Nanobody variants against a P2X purinoceptor 7-like protein

The starting design was a nanobody (VHH) that could not be placed reliably on its target, a P2X purinoceptor 7-like protein from Clupeocephala. The target sequence may represent a single domain. Binding was never measured, and every structure and outcome here is a computed prediction.

Target: MDPNASFDTEEVEHEYSNAYDGPQPYNYEPARRPRDQEHPRIRRNNGHRREIELWCEENQWRTGQLSWCLCGECQPMTSAVESMCCREVEPFWALVENLTPRPDITCLTLHPGFEACCLNPFVLQIAYMNFRQEHGPLQASRHEQYRYTAYRQVIRWAYGVLGRHIRKPLPSCVVSAIRRQFPEEGGGIYKGFEWPHFGDDQ

Starting design: QLQLVESGGGLVQAGGSMRLSCAASGFTIINAAGWHRQAPGKQRELVAKIGRFSAYYDDSVKGRFTISRDNTKNTVYLQMNSLKVEDTAVYYCAALTLEDGEPYRYWGQGTQVTVSS

In silico complex, binder last:
């Protein structure tokens, strides 16, 4: 069994406030304030591993909680690298922005192409046959094969064809949607995104 | 005018049940809404969130609380069963909407839930 084959996403809670440490929402910030405008889209450069690693050092606060989620579909993650919303990663969010007419959706997982290409077991079966021809079969459960194939599909959709050893991390909402469609059987534990190890490919 | 209005809070004995409601006016709850709570001297914490396809619950309420929504009434509910004194807090509704294609999170004014022993 190839443990890296289950996470081809390369290429992979908490308390919000103390009432007495800041203004109380009702007394000092009017309850009728129309919106929280502190969250314009923030885009992480997913192009280089070092930039992602530096970002993760500054963003460890994101783990275990969801205050950073702007799409509404994220789940808490144990690592900062996956504690991101699809709206924060340009190649993923561009897929929604490029639709014509632009749909009124907040998350990539609501894009009709996502359901069709990443959650459809018949499409994934065909995509898996192509993978199997090039790389041989995965020694994994059917759901693991579907998840791995779906991760590959979304990476190819967002980034195009990547080099053999390039991995891109996926946003929490994307990972969560795929794992909800093809859950672990028998209580397997999600290991999260893993960078390729130098020498693993030799 | 855009606002979220919570209702249903109050006093309840431990072991009892209560249902909170949160109605949006001036906008439609599109993808996600949730409930947060803030106990005296504590930070506000996420209690439950409902997205289009799934719900999330904090471990402290899992199995006791149920979040749901009624899209025809543009309303989100939190059913709270087997209430404990530790559930005493101000409960805030939050919902996402789009404005010019960008998401914004709106908050309600909060409703007090008090669980007596």
């Amino acid at each position: 069994m190839d443990p890296n084959a289950s996470f081809d996403t390369e290429e992979v809670e908490h308390e919000y406030s103390n009432a007495y440490d800041g203004p109380q929402p009702y007394n000092y910030e009017p309850a009728r304030r129309p919106r929280d405008q502190e969250h314009p889209r923030i885009r992480r450069n997913n192009g280089h591993r070092r930039e992602i690693e530096l970002w993760c050092e500054e963003n460890q606060w994101r783990t275990g909680q969801l205050s950073w989620c702007l799409c509404g579909e994220c789940q808490p993650m144990t690592s900062a690298v996956e504690s991101m919303c699809c709206r924060e990663v340009e190649p993923f969010w561009a897929l929604v922005e490029n639709l014509t007419p632009r749909p009124d959706i907040t998350c990539l997982t609501l894009h009709p192409g996502f359901e069709a290409c990443c959650l459809n077991p018949f499409v994934l079966q065909i995509a898996y046959m192509n993978f199997r021809q090039e790389h041989g079969p995965l020694q994994a459960s059917r759901h693991e094969q579907y998840r791995y194939t779906a991760y590959r599909q979304v990476i190819r959709w967002a980034y195009g064809v990547l080099g053999r050893h390039i991995r891109k991390p996926l946003p929490s909402c994307v990972v969560s949607a795929i794992r909800r469609q093809f859950p672990e059987e028998g209580g397997g534990i999600y290991k999260g995104f893993e960078w390729p190890h130098f020498g693993d490919d030799q | 005018q855009l606002q979220l209005v919570e209702s249903g809070g109050g006093l309840v004995q431990a072991g009892g049940s209560m249902r909170l409601s949160c109605a949006a006016s001036g906008f439609t709850i599109i993808n996600a809404a949730g409930w947060h709570r803030q106990a005296p001297g504590k930070q506000r914490e996420l209690v439950a969130k409902i997205g289009r396809f799934s719900a999330y619950y904090d471990d402290s309420v899992k199995g006791r609380f149920t979040i749901s929504r009624d899209n025809t009434k543009n309303t989100v509910y939190l059913q709270m069963n087997s209430l404990k004194v530790e559930d005493t807090a101000v409960y805030y509704c939050a919902a996402l909407t789009l404005e010019d294609g960008e998401p914004y999170r709106y908050w309600g004014q909060g409703t007090q839930v008090t669980v007596s022993s």

Residues are numbered sequentially along each chain, not by an antibody scheme. Each round was built on and compared with the current lead, initially the starting design.

1. Binder Phe53 in CDR2, which had no assignable contacts, was changed to Leu. What followed for predicted binding was a large enhancement, and the variant became the current lead. Leu53 rested against target Glu73 and Leu110, with a backbone hydrogen bond to Glu73. The bulky ring may have hindered this close approach.

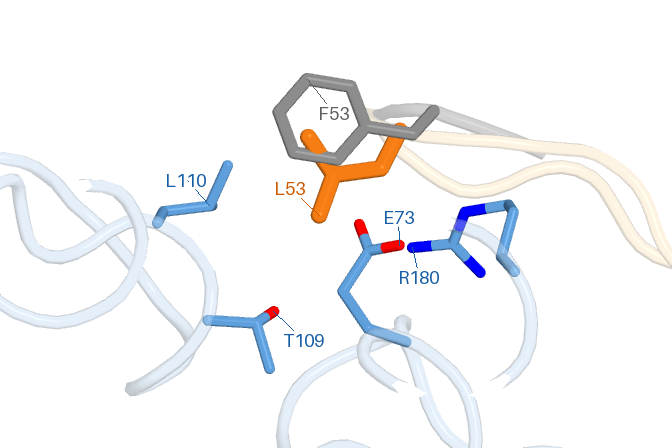
Phe53 to Leu near target Glu73, Leu110 and Arg180, with the old side chain gray, the new one orange and target residues blue. Only one of the repeated predictions is pictured each time, with dashes for its possible hydrogen bonds; a bond that most other predictions lack is treated as absent in the text.

2. Binder Lys49 in CDR2 hydrogen-bonded to the backbone of target Gly72 and Cys74. As for Lys49 to Arg, predicted binding ended up about the same, and Lys stayed. Arg kept those bonds and touched target Glu73, while the pose shifted and other contacts rearranged. Either long, positive donor apparently suited this backbone.

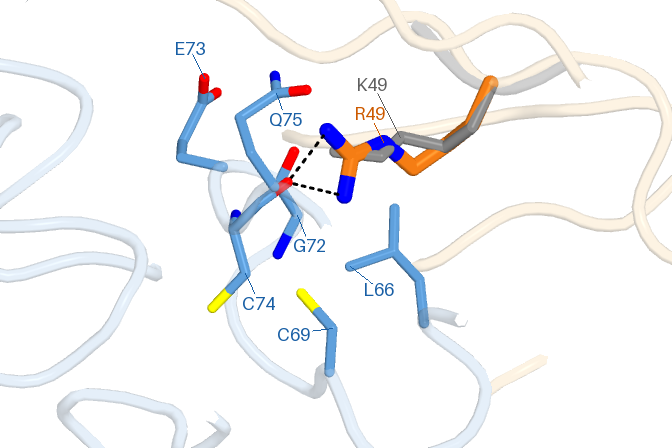
Lys49 to Arg near target Gly72, Glu73 and Cys74, with the old binder overlaid on the new pose.

3. This round combined Asn31 to Glu in CDR1 with Ala55 to Ile in CDR2. Asn31 had touched target Thr106, and Ala55 had grazed target Gln75. Against the current lead, predicted binding was better, and both substitutions were carried forward. Their own contacts were unchanged, but binder Ser54 left target Arg180 to hydrogen-bond with target Glu73, and the binder's Leu53 backbone bonded to Arg180. CDR2 may have seated better, though neither substitution could be credited alone.

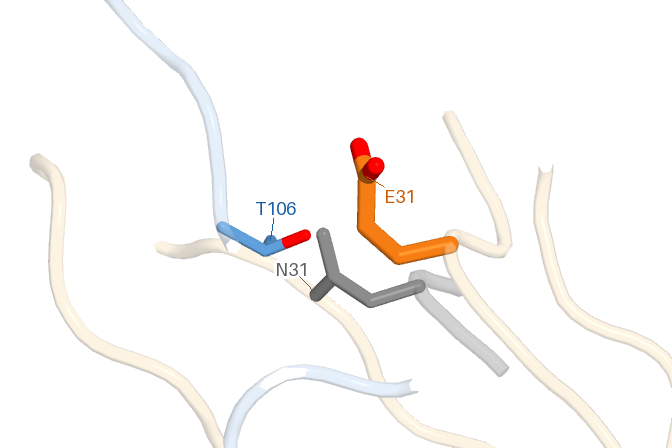
Asn31 to Glu beside target Thr106.

4. Ala32 to Gln in CDR1 accompanied Pro103 to Arg in CDR3. Ala32 had lain against target Gly72, and Pro103 against target Leu70 and Arg87. Per the model, the pair probably lowered affinity greatly, and it was dropped. No reliable placement remained. Crowding at Gly72 or repulsion from Arg87 could have been responsible.

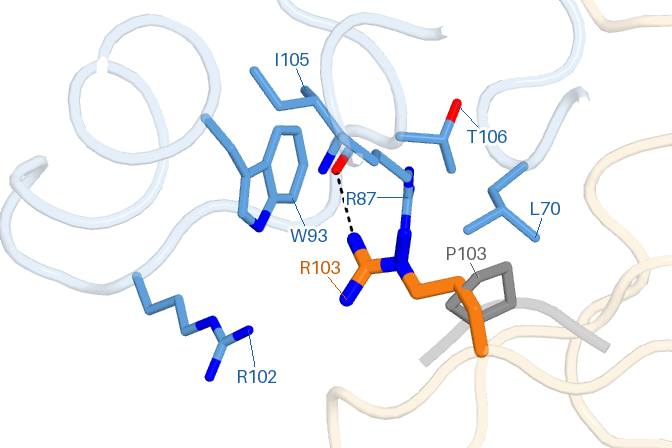
Pro103 to Arg near target Leu70, Arg87 and Arg102.

5. Binder Ser54 in CDR2, hydrogen-bonded to target Glu73 through backbone and side chain, was changed to Tyr. A large impairment of predicted binding followed, so Ser stayed. Tyr leaned on target Arg180, and the Glu73 bonds disappeared, as did binder Leu53's bond to Arg180. The ring probably could not fit where the small hydroxyl had.

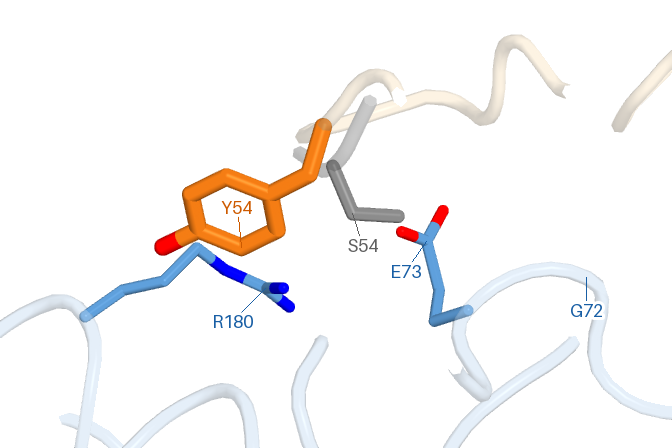
Ser54 to Tyr near target Gly72, Glu73 and Arg180.

6. Binder Leu53 touched target Leu110 and bonded through its backbone to target Glu73 and Arg180. As for Leu53 to Arg, the binder was expected to bind about as well as before, and Leu remained. Arg preserved those contacts and added a salt bridge to target Glu115, perhaps too exposed to water to help.

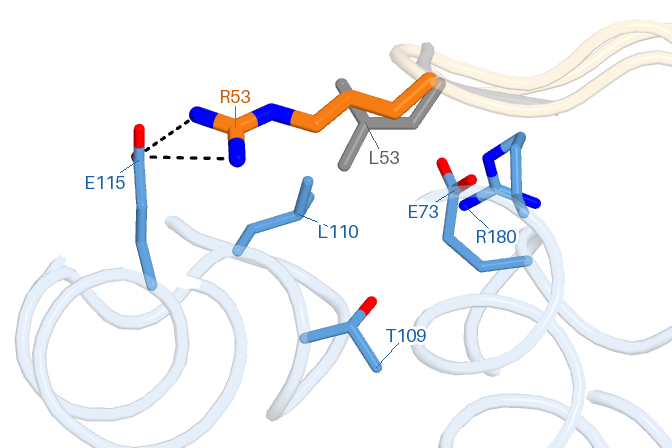
Leu53 to Arg near target Glu73, Leu110, Glu115 and Arg180.

7. Arg52 to Tyr replaced a CDR2 residue that touched target Leu110 and bonded through its backbone to target Glu73. Against the current lead, predicted binding was far worse, and Arg stayed. Tyr retained both interactions, and contacts were even gained elsewhere, so the contacts did not explain the result. Losing positive charge near Glu73 was one possibility.

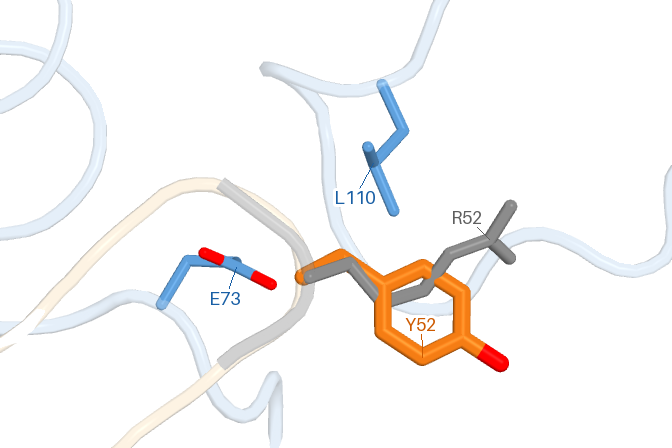
Arg52 to Tyr beside target Glu73 and Leu110.

8. Leu53 to Gln altered the CDR2 side chain lying against target Leu110. Per the model, this probably left affinity about the same, and Leu was retained. Gln kept that contact and the backbone bonds to target Glu73 and Arg180, suggesting that this position worked largely through its backbone.

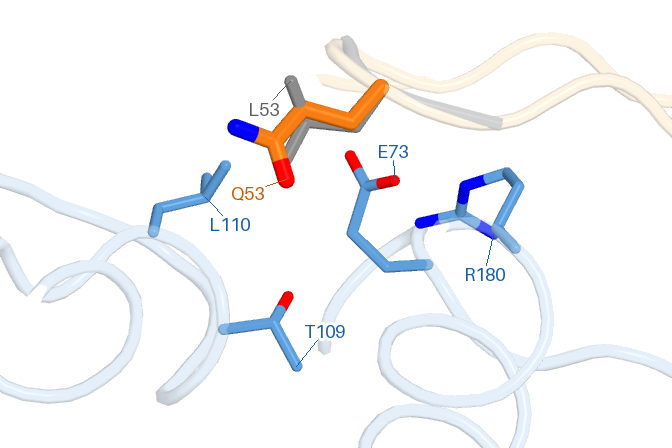
Leu53 to Gln near target Glu73, Leu110 and Arg180.

9. Binder Leu96 in CDR3, which lay against target Cys71, was changed to His. What followed for predicted binding was impairment, and Leu stayed. His touched target Leu70 and Gly72 instead and hydrogen-bonded to the backbone of target Cys69. A polar ring seemed a poor exchange for leucine's hydrophobic fit.

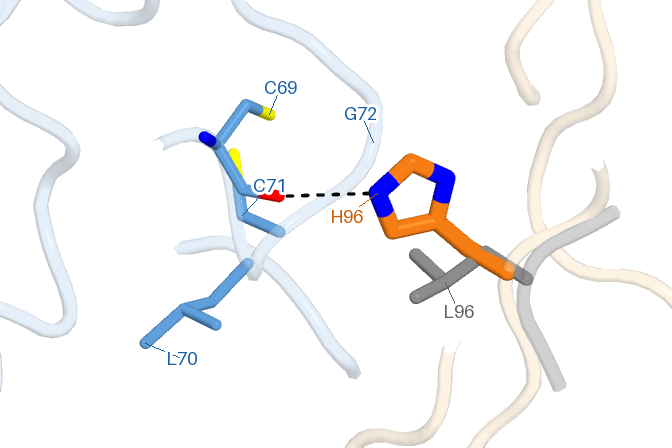
Leu96 to His beside target Cys69, Leu70, Cys71 and Gly72.

10. In CDR2, Leu53 touched target Leu110 and Tyr56 lay against target Pro76. As for Leu53 to Lys with Tyr56 to Ile, predicted binding ended up worse, and neither was kept. Lys preserved leucine's contacts, while Ile touched target Gln75 and Pro76. Since position 53 had tolerated Arg and Gln, losing the aromatic ring against proline was the likelier cause, although it was not tested alone.

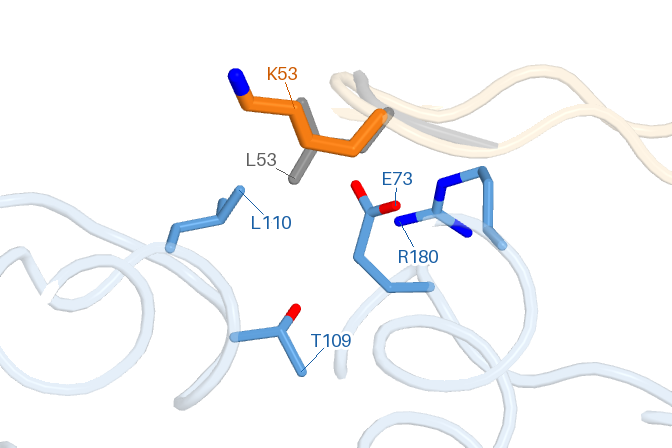
Leu53 to Lys near target Glu73, Leu110 and Arg180.

11. Pro103 to Ile replaced the CDR3 residue resting on target Leu70 and Arg87. Against the current lead, modelled binding was roughly equivalent, and Pro stayed. Ile kept those contacts and reached target Thr106, but binder Leu96 lost touch with target Cys71. Gain and loss may have cancelled.

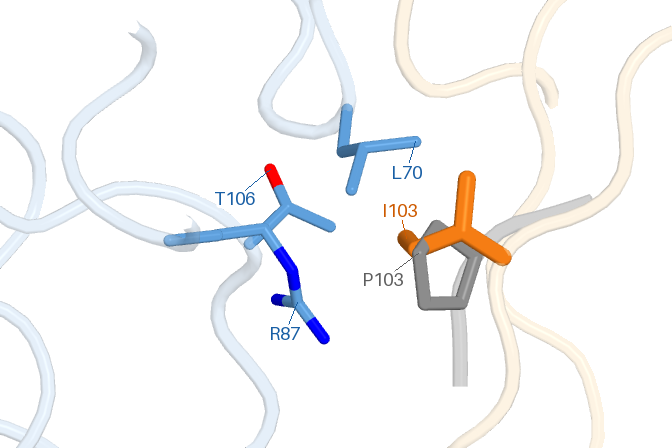
Pro103 to Ile near target Leu70, Arg87 and Thr106.

12. Gly101 to Arg added a side chain where CDR3 had only brushed target Arg87 and Arg102. Per the model, this probably boosted affinity, and the variant became the current lead. Arg101 formed a salt bridge with target Asp104 and lay along Arg102. Those gains apparently outweighed the nearby like charge.

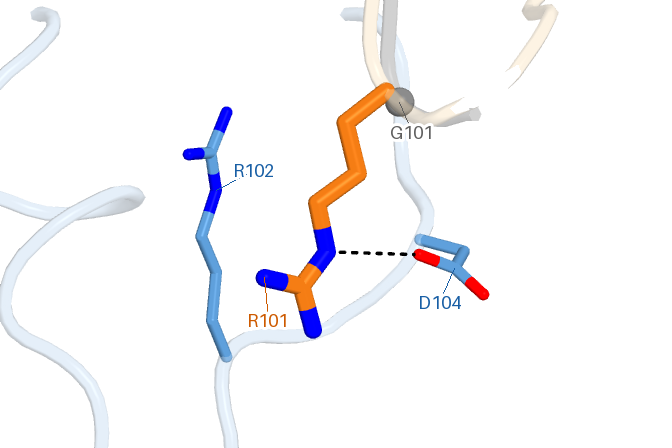
Gly101 to Arg near target Arg102 and Asp104.

13. Binder Arg101, in contact with target Arg102 and Asp104, was changed to Trp. Impairment of predicted binding followed, and Arg remained. Trp still touched Arg102 but could not form the salt bridge, suggesting that bulk was no substitute for charge pairing.

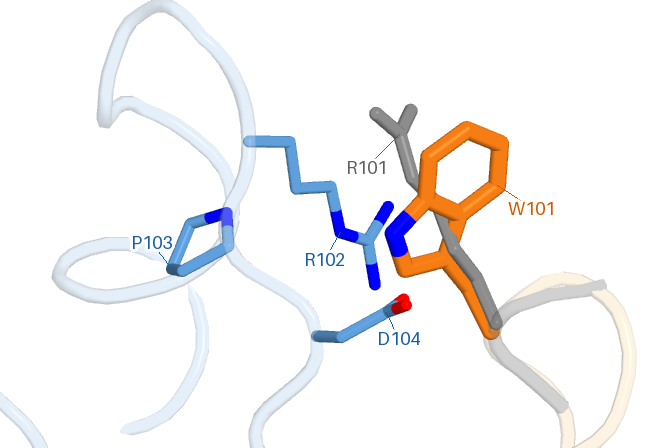
Arg101 to Trp near the target's Arg102, Pro103 and Asp104.

14. Binder Arg52 contacted target Glu73 and Leu110, while binder Leu96 lay against target Leu70 and Cys71. As for Arg52 to Tyr with Leu96 to Val, predicted binding ended up far worse, and both were dropped. Tyr kept arginine's contacts, but the shorter Val only skimmed Leu70. Tyr52 alone had caused a large decline in round 7, so valine's share was uncertain.

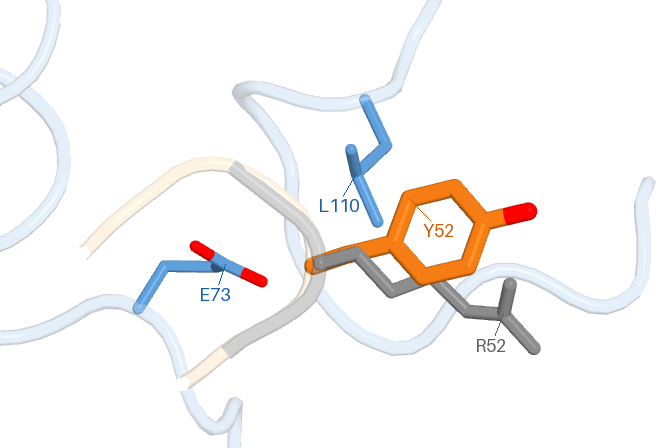
Arg52 to Tyr with target Glu73 and Leu110.

15. Ile55 to Leu in CDR2 accompanied Arg105 to Lys in CDR3. Ile55 had grazed target Gln75, and Arg105 had hydrogen-bonded to the backbone of target Cys69. Against the current lead, predicted binding was far worse, and neither was kept. Leu55 gained a backbone bond to Gln75, but Lys105 found no lasting partner. Among other rearrangements, binder Leu53 lost target Arg180 and binder Arg101 lost target Arg102. Losing the Cys69 bond plausibly contributed, though the substitutions were not separated.

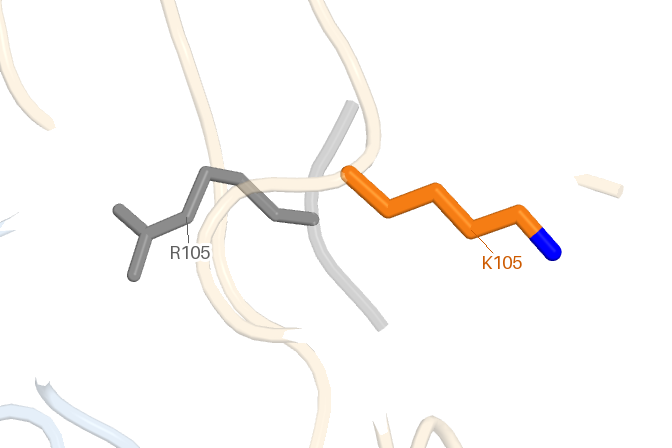
Arg105 to Lys, with the old binder overlaid on the new pose and no target residue near enough to draw.

16. Lys49 to Ile replaced the CDR2 residue that touched target Leu66 and bonded to the backbone of target Gly72 and Cys74. Per the model, this probably lowered affinity sharply, and Lys stayed. Ile scarcely reached Leu66, the bonds vanished and the pose shifted. Given that Arg was tolerated, the position seemed to need a long, positive hydrogen-bond donor.

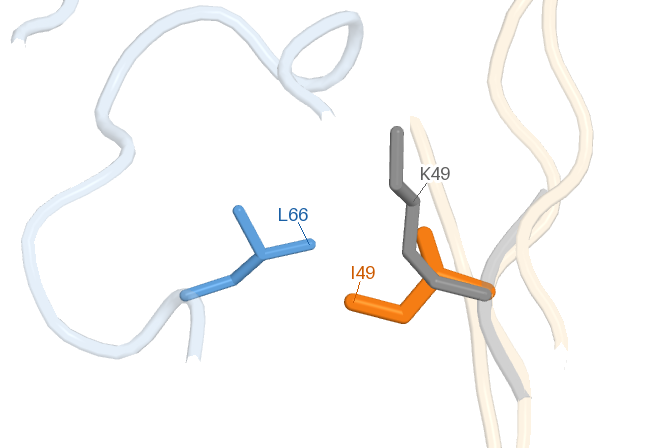
Lys49 to Ile near target Leu66, with the old binder overlaid on the new pose.

17. Binder Ile55, in marginal contact with target Gln75, was changed to Val. What followed for predicted binding was no appreciable net effect, and Ile stayed. Val made the same faint contact, so the extra methyl group probably mattered little.

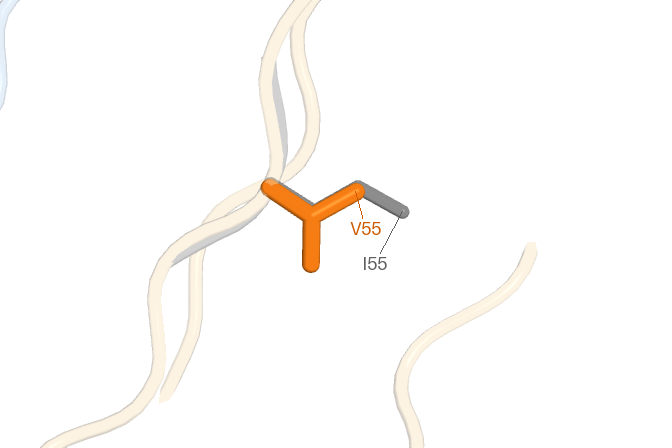
Ile55 to Val, with no target residue near enough to draw.

The best design overall came from round 12 and was predicted to bind far better than the start, with a confidently modelled interface. It carried Asn31 to Glu, Phe53 to Leu, Ala55 to Ile and Gly101 to Arg.

Final design: QLQLVESGGGLVQAGGSMRLSCAASGFTIIEAAGWHRQAPGKQRELVAKIGRLSIYYDDSVKGRFTISRDNTKNTVYLQMNSLKVEDTAVYYCAALTLEDREPYRYWGQGTQVTVSS

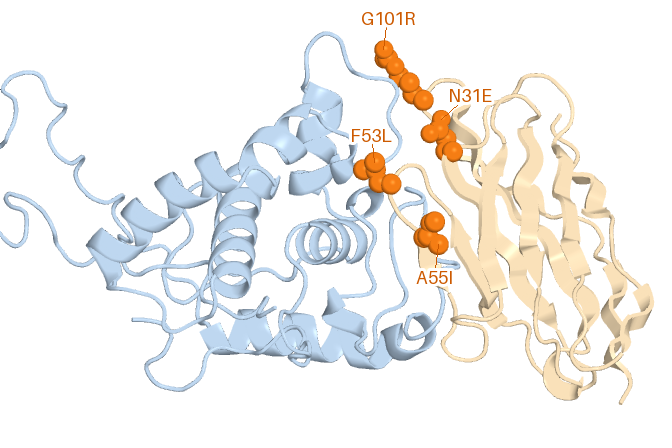
The whole final complex, with the target pale blue, the binder pale orange and side chains that differ from the start as orange spheres.

The predictions favored a binder that gripped the target loop from Leu66 to Pro76. In CDR2, that meant a long, positive donor at 49, Arg at 52 and a small hydroxyl at 54 for target Glu73. Position 53 accepted Leu, Arg or Gln, position 55 accepted Ile or Val, and an aromatic ring was tentatively preferred at 56. In CDR3, the predictions favored hydrophobic Leu at 96, a positive side chain at 101 to reach target Asp104, nonpolar Pro or Ile at 103, and possibly Arg at 105.

They disfavored Ile at binder position 49, the aromatic residues tried at 52, 53, 54 and 101, and His at 96. Gln32 with Arg103, Lys53 with Ile56, and Leu55 with Lys105 were also disfavored, but were only assessed as pairs.